# Reshaping a minibinder against a YwqK family antitoxin

The target was a YwqK family antitoxin from a toxin-antitoxin system of Candidatus Thioglobus sp., possibly just one domain of the protein. Its binding site lay across a series of strands, mixing hydrophobic patches with polar and charged side chains.

Target sequence: MKKLITTILTLTFLSFTNQTSAREQKTFYYPTGEVGQVQEIVNGKASKVTYYHKTSEVKEINEFVDGKPLKATVYHKTGKVKQVQDYVNGKVSKITHYHKTGKVKVVQFSNDKISKITYHHKTGEVTQIRDFVDGKKSKITDYHKTGEVKKVRDF

Starting binder, 83 residues with two helices facing the site: MSEKERKKELLEEFDEILEAIYIEMTKIHKKMFEIKLKMIEEGLPEDLEEFFNKLSDFFDELQDKYFEVQDEYIEIYDEVEEQ

Folding the sequences together gives this model.
Amino acid sequence: MKKLITTILTLTFLSFTNQTSAREQKTFYYPTGEVGQVQEIVNGKASKVTYYHKTSEVKEINEFVDGKPLKATVYHKTGKVKQVQDYVNGKVSKITHYHKTGKVKVVQFSNDKISKITYHHKTGEVTQIRDFVDGKKSKITDYHKTGEVKKVRDF
Amino acid sequence: MSEKERKKELLEEFDEILEAIYIEMTKIHKKMFEIKLKMIEEGLPEDLEEFFNKLSDFFDELQDKYFEVQDEYIEIYDEVEEQ
């Protein structure tokens, strides 16, 4: 079955700026007719894209500035945040994964290559930090729930 | 070597596998995001868009399964550390 793509264009006039920007919206559908994706376009560039499950729950939201990625938020079908990616200059700088409880589980930091991973217990305390140099594991620090260092491994 | 020490050695090996999988998943996610950007700006042929959606769904399932296994690893790790 061939997918049907339907675009709905909405032009919004900003009254306080006397037409300083153009806003458009495009809607894309699953072959079965449900909304699959909504793109918000500002001045000819995507500013936000929302992806949906066939069952209508938000699956993912991607945000942009001047056509470059800024943030991606991934959701469980329940609507709870599952993962957030933050971008700087169009490159991923941080990825946060969440426990089902909504507390932080894993935080990854990157500057071109992975530089650090922080693991958290379901109750929120840091359990481990991994440091990387040039994308290679360099150090692992384990923590007690109290925040005191339990063990350090150097590589 | 004690049973506890042997368990710790195996857990370190399991951790290496889990870490390697995690790192590769981040590279795959980056590539898939690049393709999403291309779809937004240029479009894809309908058959290739459908195939990409299947890849995206598979990757979502892979991530979910990974974190289920990682949760289980953490529970086992904590249990061994408390012995």

Nothing was measured in a lab: the structures were computed, and each effect was judged from the predicted interface. Each mutant was compared with the baseline, the best design up to then. All substitutions were in the binder, and the partners they touched belong to the target.

## Glutamate 50 to leucine, glutamine 63 to threonine

In helix 2, Glu50 grazed the target's Lys3 and Gln63 hydrogen-bonded to Gln83. The mutant ranked about level with the baseline. Leu50 packed against Pro31, but the shorter Thr63 found no steady partner, so gain and loss may have cancelled.

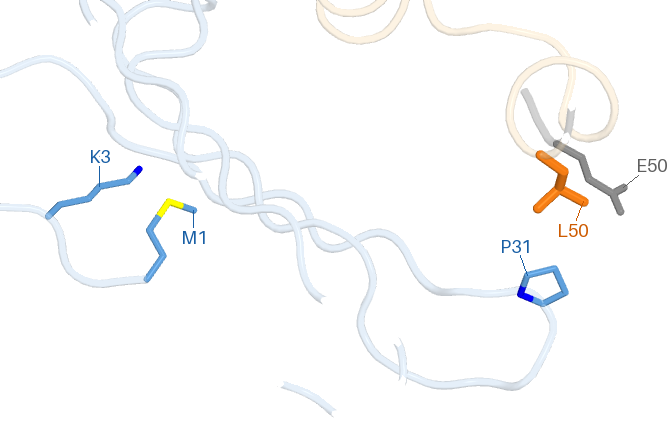
Glutamate 50 to leucine near Lys3 and Pro31, with the old side chain gray, the new one orange and target residues blue. Each close-up shows one of several predicted models, with close polar atoms joined by dashes; the text counts only contacts that most of the models share.

## Isoleucine 40 to leucine, glutamate 46 to arginine

Ile40, in helix 1, rested on the target's Val49 and Phe64, while Glu46, in helix 2, brushed Lys3. Predicted binding hardly moved. Leu40 kept both hydrophobic partners and added Gln39, as suited a conservative swap. Arg46 made no lasting contact.

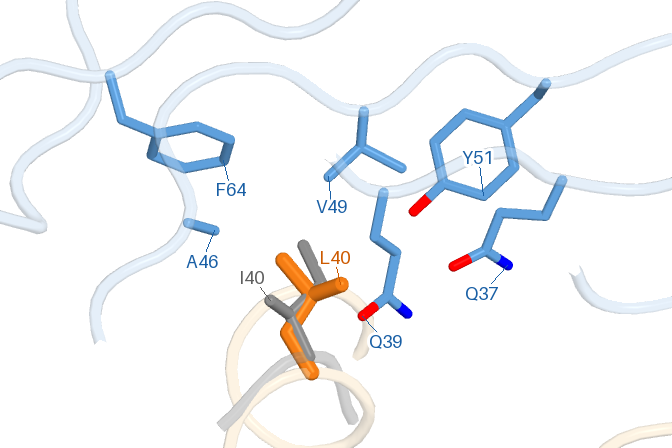
Isoleucine 40 to leucine beside Gln39, Val49 and Phe64.

## Glutamate 50 to tryptophan, aspartate 64 to proline

Glu50 lay at the fringe, whereas Asp64, within helix 2, formed a salt bridge with the target's Lys82. This pair was predicted to impair binding. Trp50 found no partner and Pro64 lost the bridge. Proline also disrupts helices, making it the likelier culprit, though it was not tested alone.

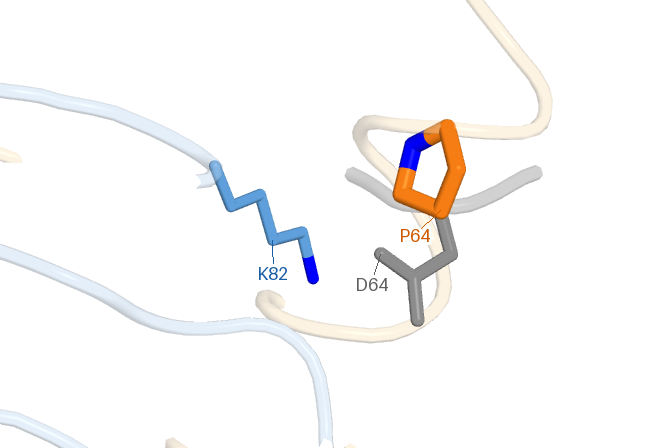
Aspartate 64 to proline near Lys82.

## Tyrosine 22 to phenylalanine, phenylalanine 67 to leucine

Tyr22, in helix 1, hydrogen-bonded to the target's His97 and Gln108 and packed against both and Ile117. Phe67, in helix 2, lay on His97 and Lys105. The ranking was essentially unchanged. Phe22 lost the hydrogen bonds but packed on Gln108, Ile114 and Ile117, and Leu67 kept both partners. Hydrophobic bulk apparently sufficed.

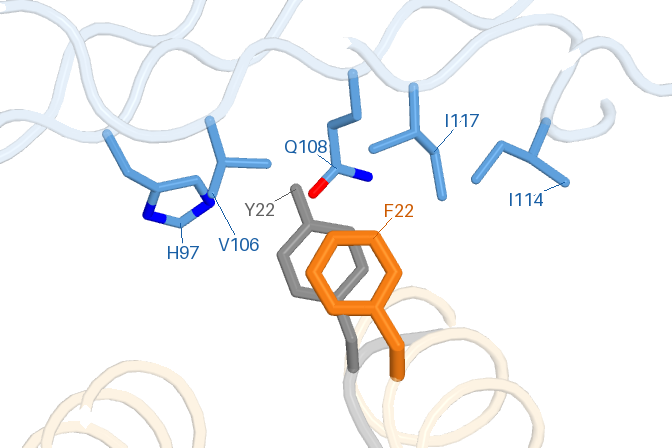
Tyrosine 22 to phenylalanine among His97, Gln108, Ile114 and Ile117.

## Glutamate 19 to glutamine, lysine 36 to arginine

In helix 1, Glu19 formed salt bridges with the target's Arg130 and Lys137 and touched Phe132, while Lys36 paired with Glu60. The substitutions were predicted to boost binding and entered the baseline.

Gln19 hydrogen-bonded to Arg130 and stayed on Phe132, as the binder's Asp15 picked up Lys137. Arg36 kept its bridge and added packing on Tyr51, plausibly because arginine's flat tip suits aromatic rings. Either substitution could have supplied the gain.

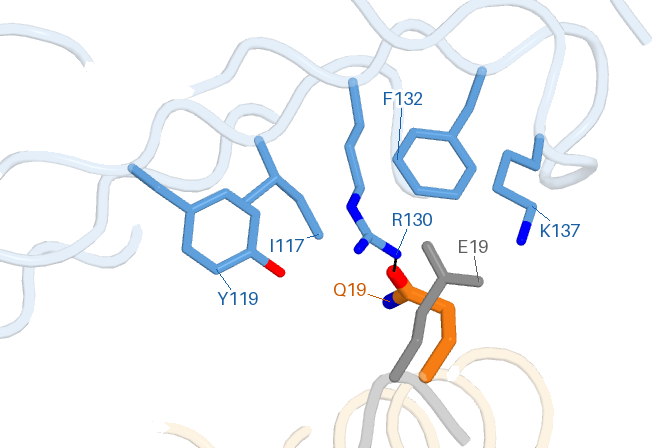
Glutamate 19 to glutamine near Arg130, Phe132 and Lys137.

## Isoleucine 40 to arginine, phenylalanine 67 to alanine

Ile40 covered the target's Gln39, Val49 and Phe64, and Phe67 leaned on His97 and Lys105. This mutant was expected to be a far weaker binder. Arg40 packed only on Ala46, and Ala67 scarcely reached Lys105. Leucine had been tolerated at both positions, suggesting that at least one needed a sizeable nonpolar side chain.

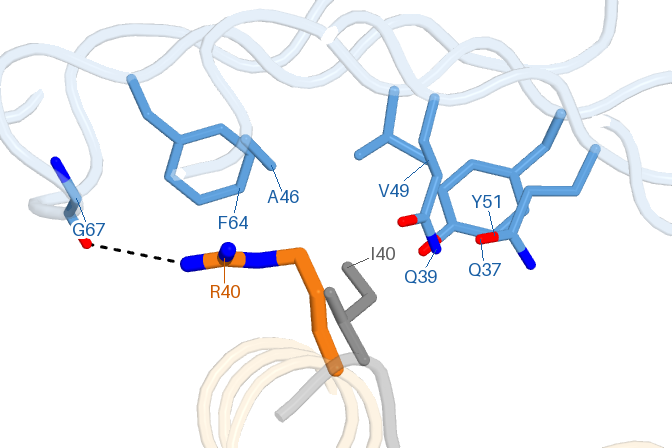
Isoleucine 40 to arginine near Ala46, Val49 and Phe64.

## Phenylalanine 33 to methionine, glutamate 81 to glutamine

Phe33, in helix 1, filled a broad target patch including Asn62, Phe64, Pro69 and Tyr87. Glu81, late in helix 2, paired with Lys151. By the score, the mutant was on a par with the baseline. Met33 retained only Pro69 and Gln81 lost the bridge, so the contacts did not explain this tolerance.

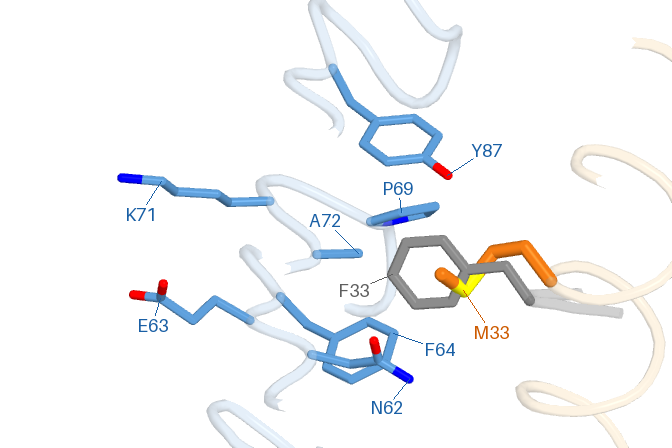
Phenylalanine 33 to methionine beside Phe64, Pro69 and Tyr87.

## Phenylalanine 33 to methionine, tyrosine 77 to tryptophan

Phe33 occupied that same patch, and Tyr77, in helix 2, hydrogen-bonded to the target's Asp142 and Arg153. Predicted binding held steady. Met33 now reached Asn62, Phe64 and Pro69, perhaps a flexible stand-in for the ring. Trp77 lost the hydrogen bonds but still packed on Arg153.

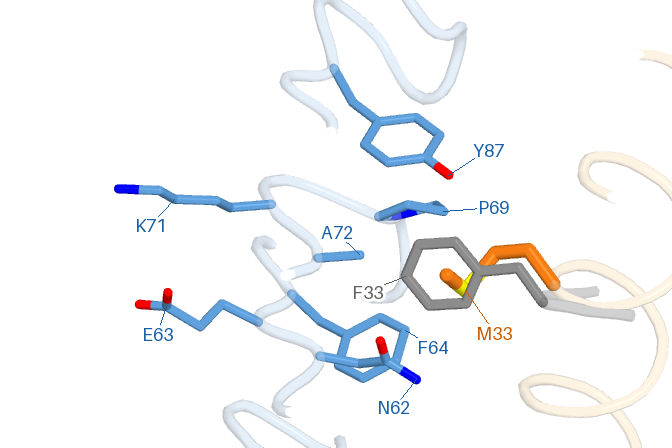
Phenylalanine 33 to methionine near Asn62, Phe64 and Pro69.

## Leucine 44 to asparagine, isoleucine 74 to phenylalanine

Neither Leu44, in the loop between the helices, nor Ile74, in helix 2, had a steady target partner. The mutant ranked higher and became the baseline.

Asn44 packed on the target's Phe28 and hydrogen-bonded to Gln37, while the larger Phe74 reached Tyr119. The binder's Glu49 and Ser56 also gained hydrogen bonds, to Gln37 and Lys59 respectively. Recruiting two idle positions probably helped, though their shares were not separable.

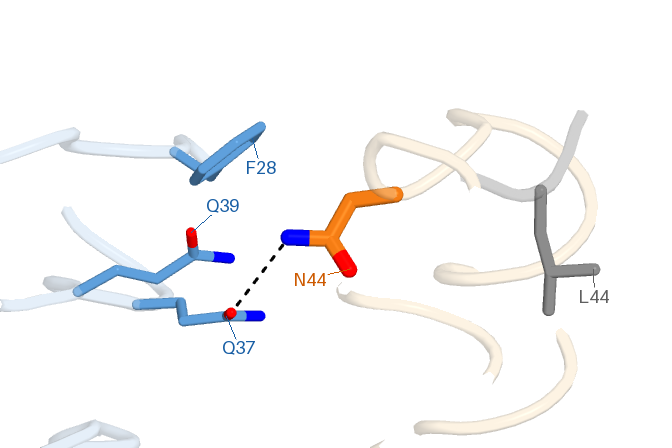
Leucine 44 to asparagine near Phe28 and Gln37, with the old binder laid onto the new pose.

## Glutamine 19 to tryptophan, tyrosine 22 to arginine

Gln19 engaged the target's Arg130 and Phe132, and Tyr22 its His97, Gln108 and Ile117. Together these substitutions were predicted to diminish binding. Trp19 spread over Ile114, Ile117 and Phe132 but lost the Arg130 hydrogen bond. Arg22 kept Gln108 and Ile117 but left His97. Since Phe22 had also left His97 without penalty, losing the ring at 22 or the polar group at 19 seemed likelier causes.

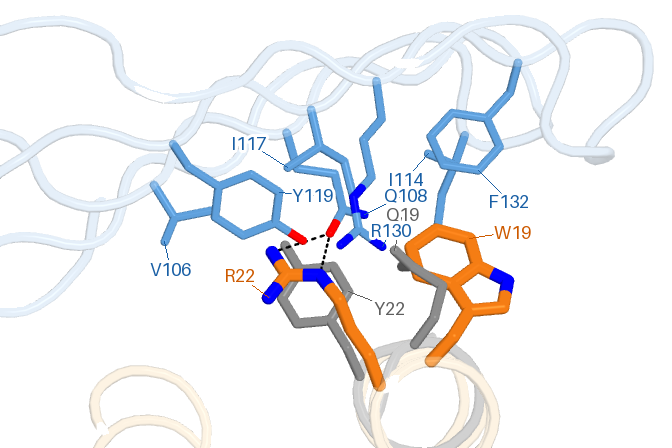
Glutamine 19 to tryptophan and tyrosine 22 to arginine near Gln108, Ile117, Arg130 and Phe132.

## Glutamate 46 to arginine, glutamate 50 to lysine

Glu46 skimmed the target's Pro31, and Glu50 packed against it. Reversing both charges left the ranking much the same. Arg46 only brushed that loop and Lys50 lost contact, suggesting that this edge cared little about charge.

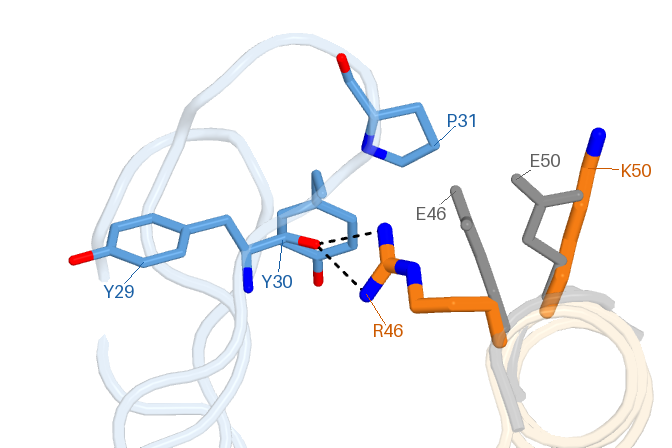
Glutamate 46 to arginine and glutamate 50 to lysine near Tyr29, Tyr30 and Pro31.

## Lysine 8 to glutamine, serine 56 to aspartate

Lys8, in helix 1, sat near the like-charged Lys151 of the target, while Ser56, in helix 2, hydrogen-bonded to Lys59. No clear change in binding was predicted. Gln8 removed one repulsion, and Asp56 formed a salt bridge with Lys59 but approached the target's Glu60. The binder's Asp60 switched from Lys59 to Lys82, so the charges seemed merely reshuffled.

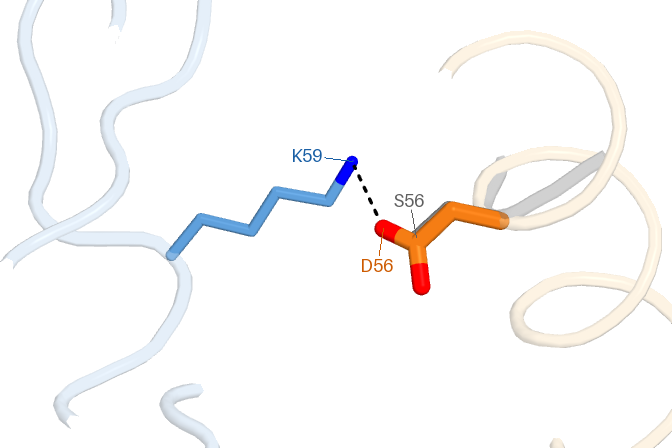
Serine 56 to aspartate beside Lys59.

## Tyrosine 22 to aspartate, glutamine 70 to arginine

Tyr22 nestled among the target's His97, Gln108 and Ile117, while Gln70, in helix 2, grazed Lys105, Val106 and Tyr119. The mutant was far inferior by the score. It adopted a different pose, with Asp22 bridging to Arg130 and Lys137, and Arg70 meeting Thr127 and Asp142. Losing the aromatic anchor may have dislodged it, although Arg70 could have contributed.

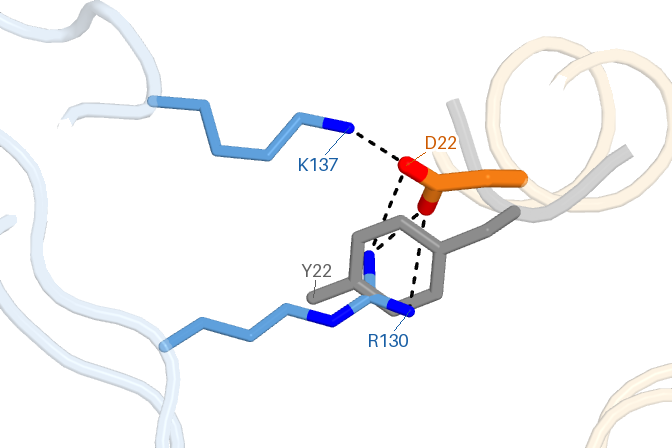
Tyrosine 22 to aspartate near Arg130 and Lys137, with the old binder laid onto the new pose.

## Glutamate 46 to leucine, aspartate 57 to glycine

Glu46 lightly touched the target's Pro31, and Asp57, in helix 2, paired with Lys59. The result was roughly a tie in rank. Leu46 packed on Pro31, while binder positions 56, 57 and 60 all released Lys59. Either the packing compensated or those polar links mattered little.

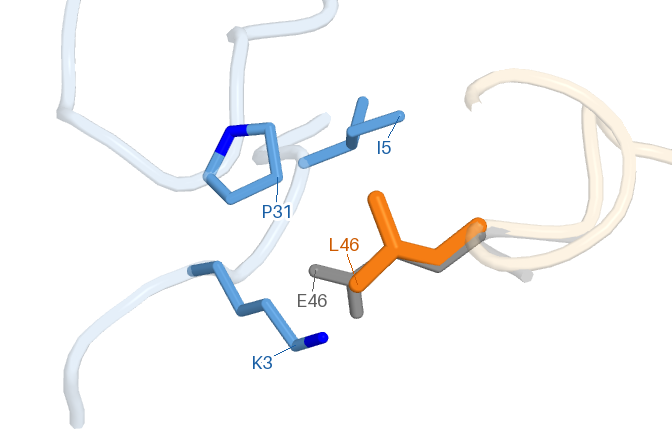
Glutamate 46 to leucine near Lys3, Ile5 and Pro31.

## Threonine 26 to aspartate, histidine 29 to arginine

Midway along helix 1, Thr26 packed on the target's Ile95, and His29 hydrogen-bonded to Gln83 and Gln85. The pair was predicted to improve binding and was carried forward.

Asp26 hydrogen-bonded to Gln108, while the long Arg29 kept Gln85 and took over Ile95. This division of labor may have outweighed the packing lost by the binder's Tyr22 and Phe33, though neither substitution was isolated.

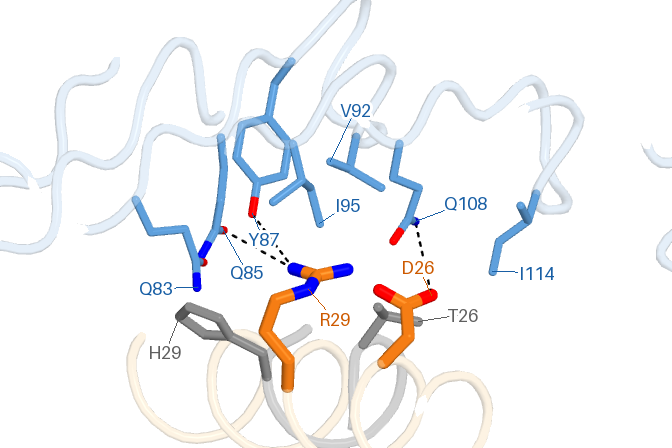
Threonine 26 to aspartate and histidine 29 to arginine near Gln85, Ile95 and Gln108.

## Arginine 6 to methionine, lysine 27 to glutamate

Arg6 and Lys27, both in helix 1, had no steady target contacts. The mutant ranked far lower. Neither new residue engaged the target, yet the pose shifted, and the binder's Gln19 lost Arg130 and Phe132. Direct contacts offered no explanation for the shift.

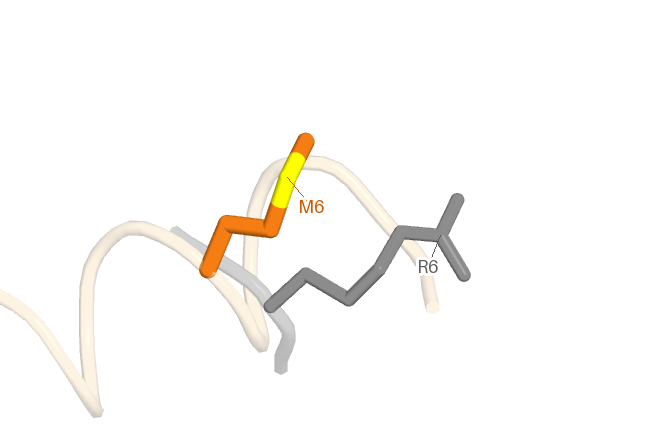
Arginine 6 to methionine, with no target residue close enough to draw.

## The resulting design

The best design carried Gln19, Asp26, Arg29, Arg36, Asn44 and Phe74. It ranked far higher than the start, with a confidently predicted interface.

Final binder: MSEKERKKELLEEFDEILQAIYIEMDKIRKKMFEIRLKMIEEGNPEDLEEFFNKLSDFFDELQDKYFEVQDEYFEIYDEVEEQ

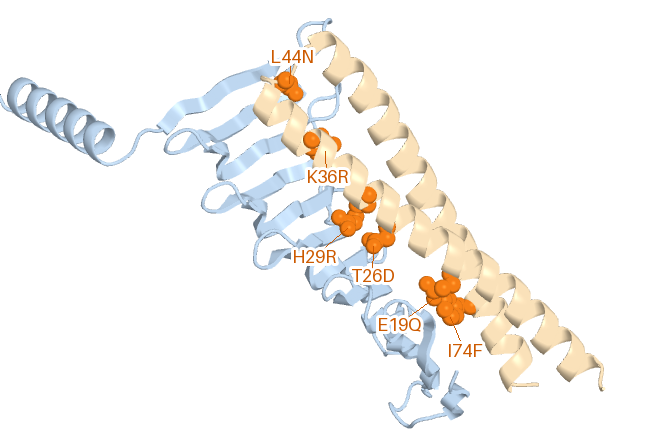
The final complex, target pale blue and binder pale orange, with side chains that differ from the start as orange spheres.

## What this target wants

The predictions favored an aromatic ring at binder position 22, beside the target's Gln108 and Ile117, and sizeable hydrophobic residues at 33, 40 and 67. Gains came in pairs: glutamine 19 with arginine 36, facing Arg130 and Glu60; asparagine 44 with phenylalanine 74, reaching Gln37 and Tyr119; and aspartate 26 with arginine 29, meeting Gln108 and Gln85. Binder acids complemented the target's lysines, although several bridges appeared dispensable, and positions 46 and 50 were largely permissive.

With the caveat that substitutions always came in twos, the predictions argued against charge at 22 or 40, alanine at 67 and proline within helix 2. They also cautioned against assuming that residues without target contacts, such as 6 and 27, are free to change.